The target is the flagellar protein FlgN from a Clostridiaceae bacterium.

Target sequence: MAGGDGMDMEFVESLRMSKRKEYMKLSELSDLTEQLAQATERRDEVSAKMLVAMRQQPLLELHEIEETIREGVLHQEEEDAIRLSALMDGEEVSGPLLEEEQALREMCERNRRVMERIASVDRRVSLGLGGKRSFYNNFR

Starting minibinder sequence: MKKIKLSEEAKKEVKEVFKEAAKKPYKKKDAILAYLKALNIGYIGDGLPNEELVKQIEEIAKEELKKK

Co-folded model of the target and the binder:
């Protein structure tokens, strides 16, 4: 196997499909979060409570998807697990990318952008901040 | 409208979210998902996003992630 030396491309494709499911759930969460922000702005408590409750299911599903991905990656050979984790986290990897690896990286990057948008909307309404998440900066 | 305060039950749940996140390497993605999950736990108890509620959640995160 070129550019992945022994990497199971069927598994890489399964990761991409899991990330596609993640994208769909993130899109659902994004819509709910925008609606929650608007309900909060207008002080509509009934709608806000309903939207918070509705966010529970996609958040649970996102957790389950991430746990499934983590467990699958942990079952791979150590070098493969390190490479896949780097690809999914947007870190540089050595060597050429196979078509499957590039598709996985692109999907992970899209999901990351959606997550950042959701957090930005939530933060802007609740914290009055226009950009960076404050506690994320404090992790350093 | 009274000031928002995390219940003791919600504090325990938020602490658990960040304790689980702290067991993993700090990745930007993992931090964002943990943060969103903790916010929703707090919002369920109050029903509205609120800066004071978010500050309380951030303080819990800071303490739990520092322990690693």
């Amino acid at each position: 196997m070129a550019g992945g030396d022994g990497m199971d491309m069927e598994f890489v494709e399964s990761l991409r499909m899991s990330k596609r499911k993640e994208y769909m759930k993130l899109s659902e969460l994004s819509d709910l979060t925008e609606q929650l922000a608007q309900a909060t702005e207008r002080r509509d408590e009934v709608s806000a409570k309903m939207l918070v409750a509705m966010r529970q299911q996609p958040l649970l599903e996102l957790h389950e998807i991430e746990e499934t991905i983590r467990e699958g990656v942990l079952h791979q050979e150590e070098e493969d697990a390190i490479r896949l984790s780097a690809l999914m986290d947007g870190e540089e990897v050595s060597g050429p990318l196979l078509e499957e690896e590039q598709a996985l990286r692109e999907m992970c990057e899209r999901n990351r952008r959606v997550m950042e948008r959701i957090a930005s909307v939530d933060r802007r309404v609740s914290l009055g901040l226009g950009g960076k998440r404050s506690f994320y900066n404090n992790f350093r | 409208m009274k000031k928002i305060k995390l219940s003791e039950e919600a504090k325990k749940e938020v602490k658990e979210v960040f304790k689980e996140a702290a067991k993993k390497p700090y990745k930007k993605k993992d931090a964002i998902l943990a943060y969103l999950k903790a916010l929703n736990i707090g919002y369920i108890g109050d029903g509205l996003p609120n800066e004071e509620l978010v500050k309380q959640i951030e303080e819990i995160a800071k303490e739990e992630l520092k322990k690693k």

Every gain, loss or tie described here is a computational estimate, and the structures too are modelled rather than measured.

## Variant 1: K37I and N50Q

The binder changes K37I and N50Q together are predicted to boost binding over the starting design. In the binder's second helix, K37 only grazes target L59 and H63, whereas I37 rests against L59, a natural hydrophobic partner. Loop residue 50 brushes target S126 both before and after. Elsewhere, binder E58 gains a salt bridge to target R123, and binder L33 leaves target E66. The isoleucine offers the clearer explanation, but neither change is tested alone. Both are kept, and this variant becomes the incumbent, the best design so far.

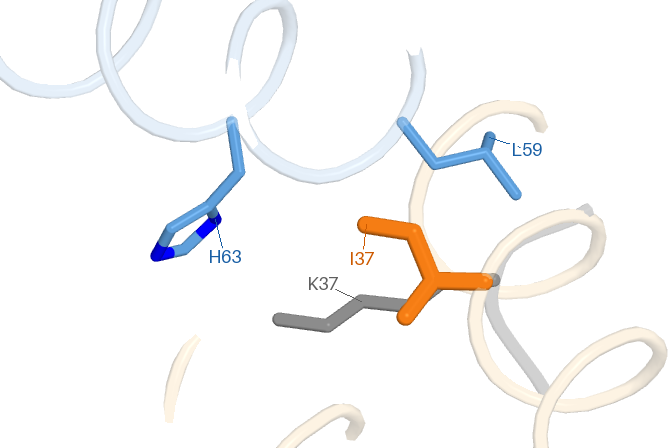
K37I near target L59 and H63, with the old side chain gray, the new one orange and target residues blue. Each close-up shows one of several predicted models, with close polar atoms joined by dashes; the discussion ignores those that don't recur across predictions.

## Variant 2: L48H

With L48H, the binder is about as likely to bind as the incumbent, by the model. Loop residue L48 lies against target E45 and A48, while the more polar histidine only skims A48. Binder Y35 and L39 pick up contacts as K27 and K28 lose salt bridges, so gains and losses may cancel. The incumbent stays.

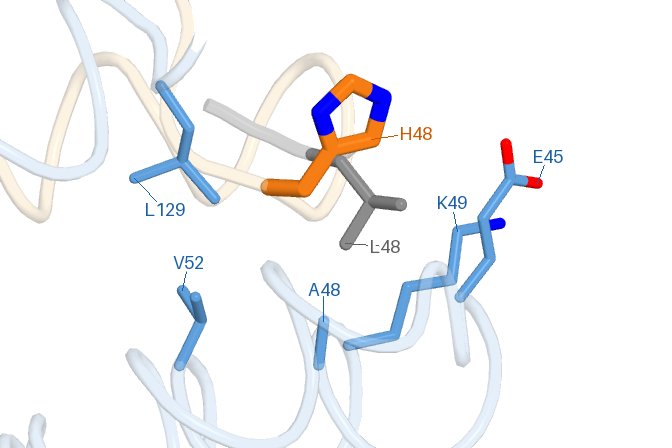
L48H beside target E45, A48, K49, V52 and L129.

## Variant 3: K24Y and Q50S

Pairing K24Y with Q50S leaves predicted binding essentially unchanged. Binder loop residue K24 sits against target R70, putting positive charges together, and tyrosine keeps the contact without the repulsion. S50, like Q50, hardly reaches target S126. Binder D30 gains a salt bridge to target R70, but binder K28 loses one to target E116, which may offset the benefit. Neither change is kept.

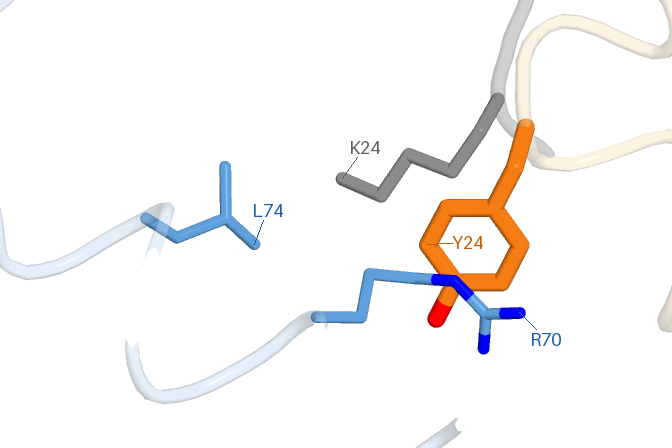
K24Y beside target R70 and L74.

## Variant 4: I32L and P49L

The combination of I32L and P49L is far inferior to the incumbent by the score. Binder I32, in the second helix, nestles against target M115 and E116, and P49, in the following loop, against target V125 and S126. The model cannot place the variant reliably, so its contacts are unknown. An altered shape at 32 or the loss of proline's rigidity at 49 could be responsible.

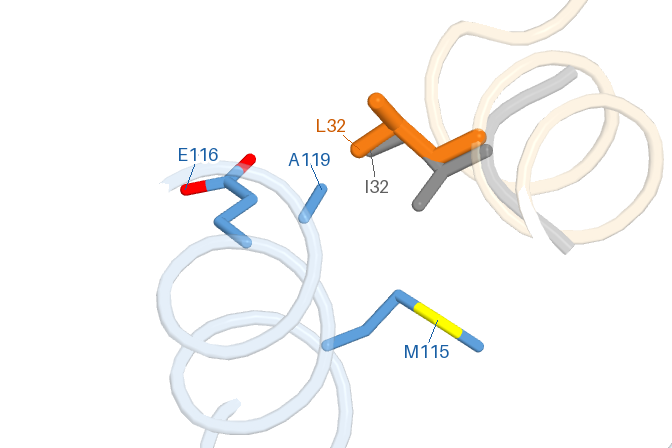
I32L with target M115, E116 and A119.

## Variant 5: V54Q

V54Q is predicted to diminish binding. In the binder's third helix, V54 makes only glancing contact with target R123 and S126. Glutamine forms a hydrogen bond to S126, but binder Y43 loses its own bond to that serine, and the salt bridges from binder E58 and K28 disappear. The new hydrogen bond seems to cost more than it brings, and valine stays.

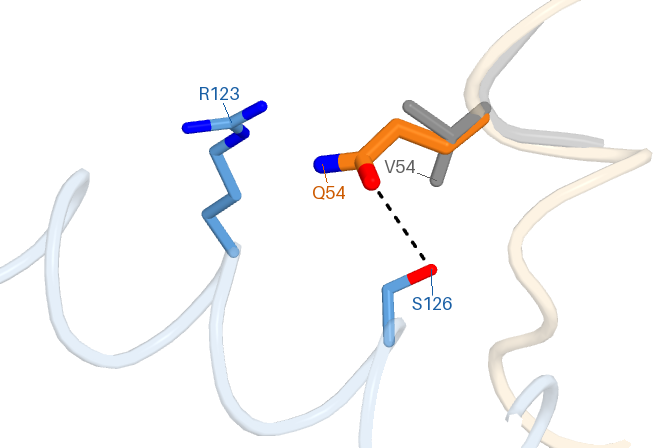
V54Q next to target R123 and S126.

## Variant 6: L33R and E58D

A binder carrying L33R and E58D is less likely to bind, by the model. L33, in the second helix, contacts target L62. Arginine extends to target E66 and M115 as well, but brings its positive charge near target R70. In the third helix, the shorter D58 no longer makes E58's salt bridge to target R123. Either the repulsion or the lost bridge could explain the decline.

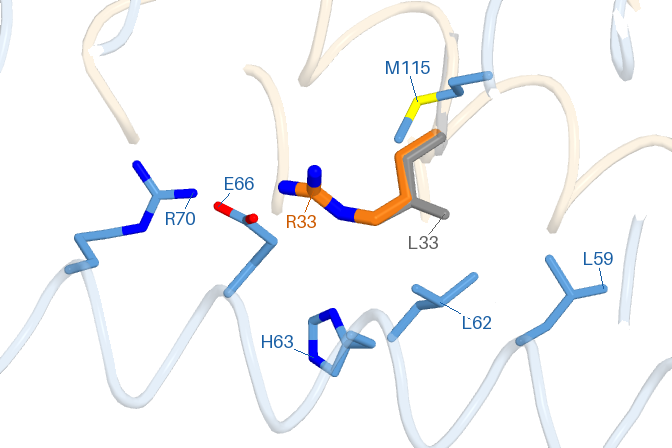
L33R among target L59, L62, H63, E66, R70 and M115.

## Variant 7: L48I

On its own, L48I is predicted to diminish binding sharply. Binder L48 leans on target E45 and A48, but with isoleucine there the model finds no dependable arrangement of the complex. Since histidine is tolerated, hydrophobicity seems not to be the deciding property. Isoleucine branches at the beta carbon, next to the backbone, unlike leucine and histidine, and this may strain the loop.

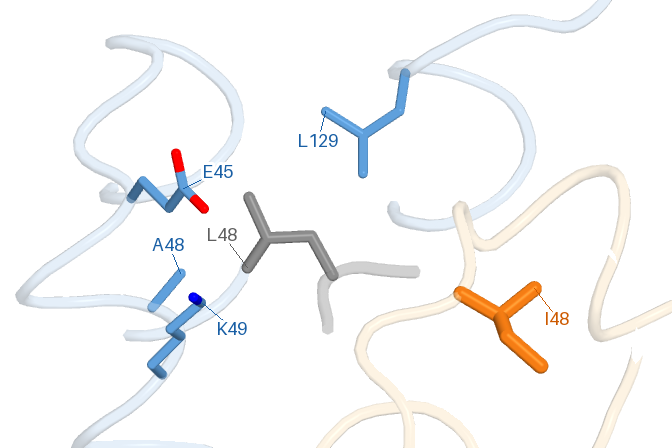
L48I, overlaid on the earlier design's pose, with target E45, A48, K49 and L129.

## Variant 8: N40T and L48M

By the score, N40T with L48M is greatly inferior. Binder N40, in the second helix, hydrogen-bonds to target R55 and the backbone of target V52, and lies against R55 and L59. Threonine is shorter and lacks the amide, so it would struggle to reproduce those bonds. The variant's placement is too uncertain to check this, and methionine may also disturb the contacts of binder L48 with target E45 and A48.

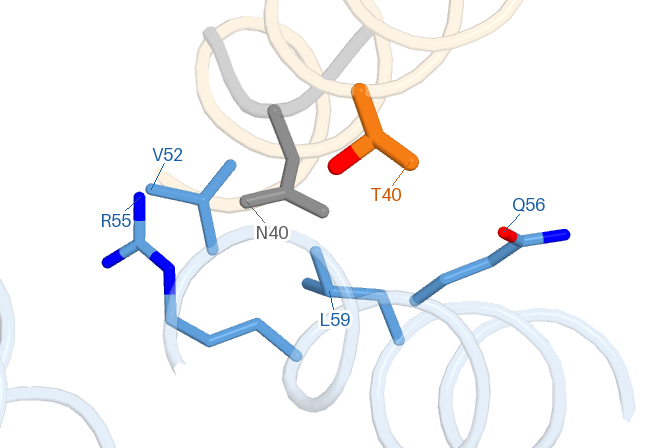
N40T with target V52, R55, Q56 and L59.

## Variant 9: K15E and I32K

Introducing K15E and I32K makes the binder much less likely to bind, by the model, and no convincing complex emerges. K15, in the binder's first helix, has no lasting contact with the target, whereas I32 meets target M115 and E116. A charged lysine against the methionine is the more obvious suspect, although the charge reversal at 15 could act indirectly.

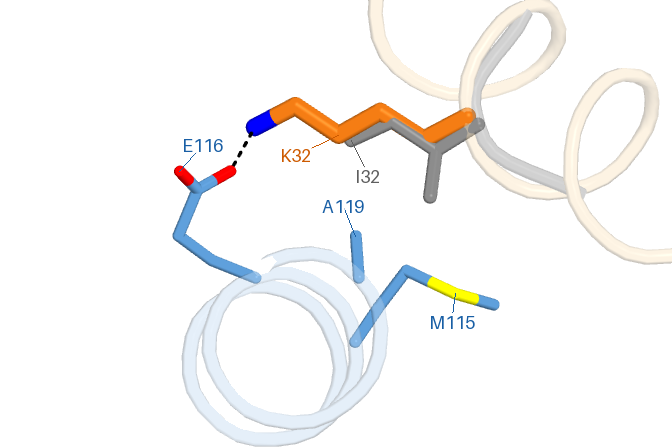
I32K with target M115, E116 and A119.

## Variant 10: I44L

I44L is predicted to boost binding. Near the end of the binder's second helix, I44 touches target V52 and Q56. Leucine keeps these contacts and also reaches target A53, while binder L39 settles against target D122. The side chains are the same size, so the gain probably comes from shape, perhaps helped by leucine's greater preference for helices. The incumbent now carries K37I, N50Q and I44L.

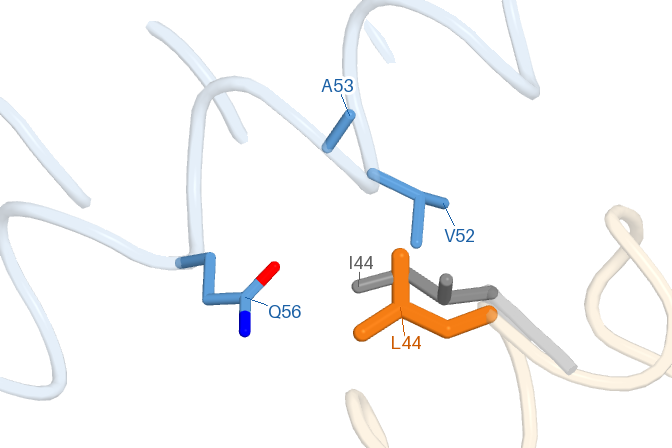
I44L against target V52, A53 and Q56.

## Variant 11: K29S and L36I

K29S and L36I, both in the binder's second helix, give a variant that is far superior by the score. K29 holds no consistent target contact in the incumbent, whereas the small S29 hydrogen-bonds to target E66 and sits against M115. I36 retains leucine's contacts with target I118 and A119 and adds L59, linking hydrophobic residues from separate stretches of the target.

Further away, binder E20 gains a hydrogen bond to target H63, and binder P25 meets target R70 and L74. This suggests a closer fit overall, though the credit cannot be divided between the changes. Both join the incumbent.

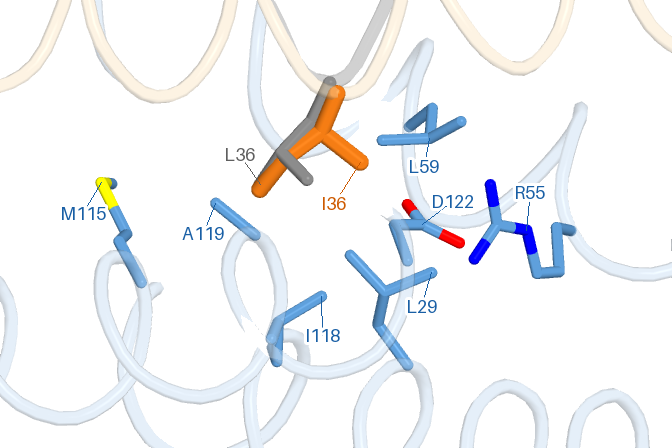
L36I among target L29, R55, L59, M115, I118, A119 and D122.

## Variant 12: M1L and L44F

M1L plus L44F is predicted to diminish binding greatly. Binder residue 1 makes no persistent target contact in either form. F44 keeps leucine's contacts with target V52 and Q56 and also touches A53, so the contacts do not explain the drop. The ring may be too bulky, but the change is not tested alone. Both are discarded.

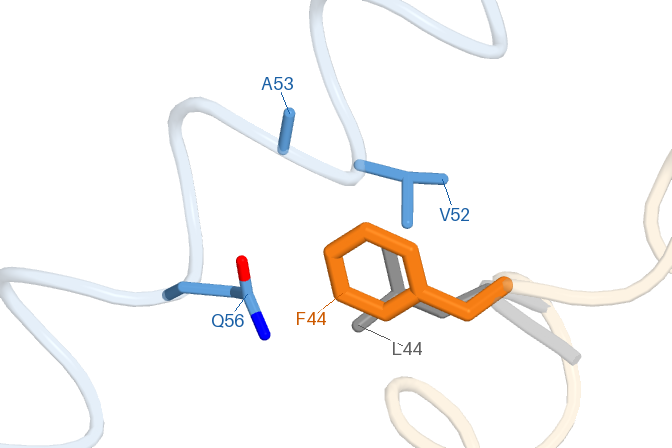
L44F against target V52, A53 and Q56.

## Variant 13: L44A

The model rates the L44A variant as far less likely to bind. Alanine scarcely reaches target V52 and Q56, which leucine covers. Distant contacts also rearrange: binder K24 gains a salt bridge to target E67, while binder K27 loses its bonds to target E66. Position 44 appears to need enough hydrophobic bulk to fill its site and, given the isoleucine result, a suitable shape.

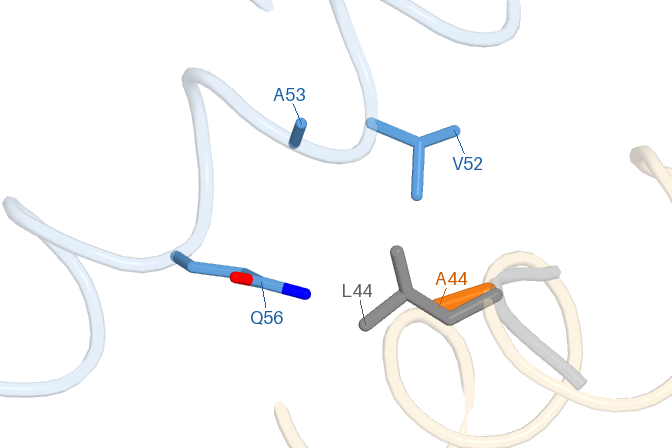
L44A against target V52, A53 and Q56.

## Variant 14: P49I and Q50T

Changing neighbouring binder loop residues, P49I and Q50T, is predicted to diminish binding severely. I49 keeps proline's contacts with target V125 and S126 and adds L129. T50 forms a backbone hydrogen bond to target S126, which Q50 only brushes. These local gains do not account for the result. Losing proline may loosen the loop and shift the binder, which would fit distant binder K27 losing contact with target I69 and the backbone of E66. The incumbent stands.

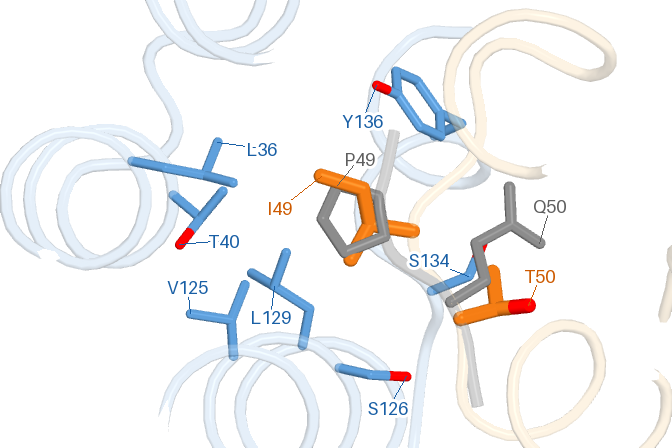
P49I and Q50T with target L36, T40, V125, S126, L129, S134 and Y136.

## Variant 15: I32E and Q50D

With I32E and Q50D, the design is far inferior by the score and has no trustworthy placement on the target. Binder I32 fits against target R112, M115 and E116. Glutamate could pair with R112, but it would also put a negative charge beside E116 and give up hydrophobic contact with M115. Binder Q50 only skims target S126, yet a contribution from the aspartate cannot be excluded.

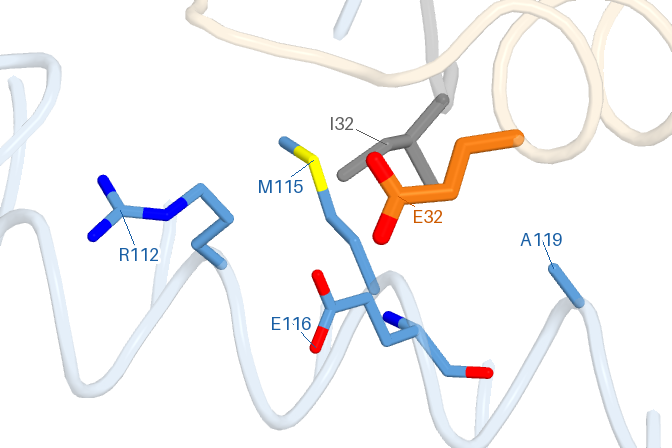
I32E, overlaid on the earlier design's pose, with target R112, M115, E116 and A119.

## Variant 16: Q50L and E51D

Q50L and E51D leave the binder much less likely to bind, by the model, which cannot settle on a complex. Binder Q50 is marginal to the interface, but E51, in the third helix, forms a backbone-to-backbone hydrogen bond with target S126 and rests against L127. Aspartate has the same backbone atoms, so any harm from it may come from shorter reach or weaker helix preference. An exposed leucine at 50 could also be unfavorable.

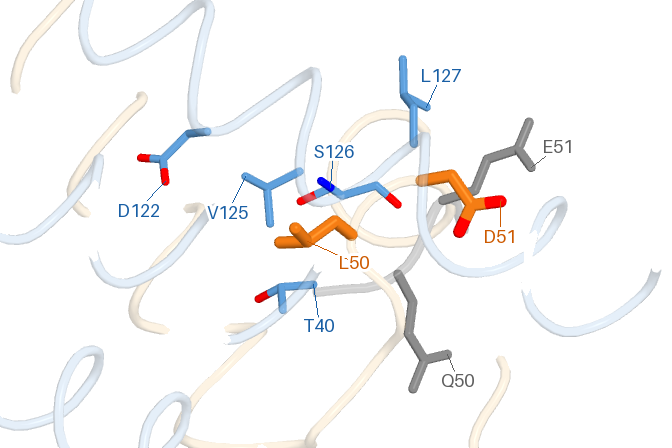
E51D and Q50L, overlaid on the earlier design's pose, with target T40, D122, V125, S126 and L127.

## Variant 17: L33V

A large drop in binding is predicted for L33V. Binder L33 reaches target L62 and H63, while the shorter valine contacts M115 instead. Binder D30 gains a salt bridge to target R70, but binder E20, P25 and K27 lose interactions with target H63, R70 and E66, respectively. Leucine's reach appears to help seat this part of the binder, and it is retained.

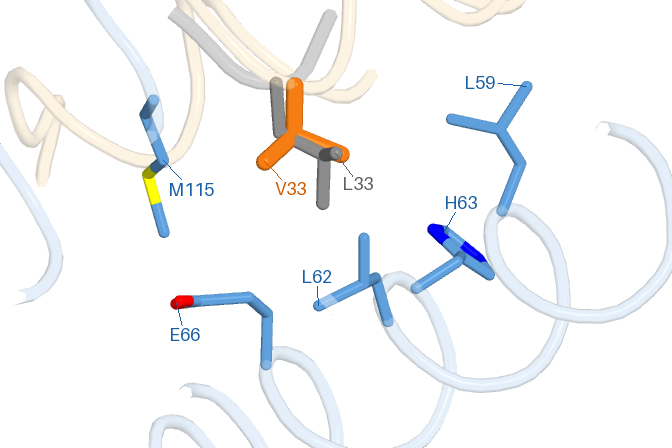
L33V among target L59, L62, H63, E66 and M115.

## The resulting design

The best design overall is variant 11, which carries K29S, L36I, K37I, I44L and N50Q. It is far superior to the starting design by the score, and its interface is modelled with confidence.

Final sequence: MKKIKLSEEAKKEVKEVFKEAAKKPYKKSDAILAYIIALNIGYLGDGLPQEELVKQIEEIAKEELKKK

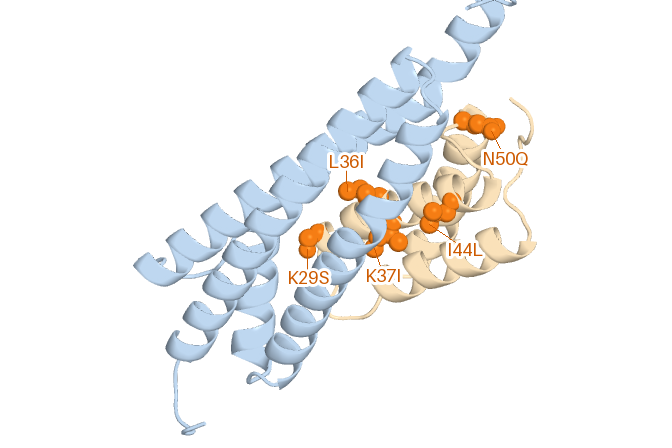
The whole final complex, with the target pale blue, the binder pale orange and side chains that differ from the start as orange spheres.

## What FlgN wants from a binder

The predictions favor a second helix with well-fitted aliphatic side chains: binder I32 against target M115, L33 against L62 and H63, I36 against L59, I118 and A119, I37 against L59, and L44 against V52 and Q56. The evidence is most direct for leucine at 33 and 44, where single changes isolate the effect.

Among the polar contacts, the favored design has binder S29 bonding to target E66, N40 to R55 and the V52 backbone, Y43 to D122 and S126, and E58 to R123. Binder P49 and E51 hold the region around target S126, with a small hydrophobic V54 alongside.

The predictions argue against shrinking binder residues 33 or 44, beta branching at 48 and glutamine at 54. Replacing binder I32, N40, P49, E51 or E58 also looks risky, although those changes always come with a second one. For this target, a well-fitted side chain that preserves the surrounding interactions is expected to do more than an extra contact alone.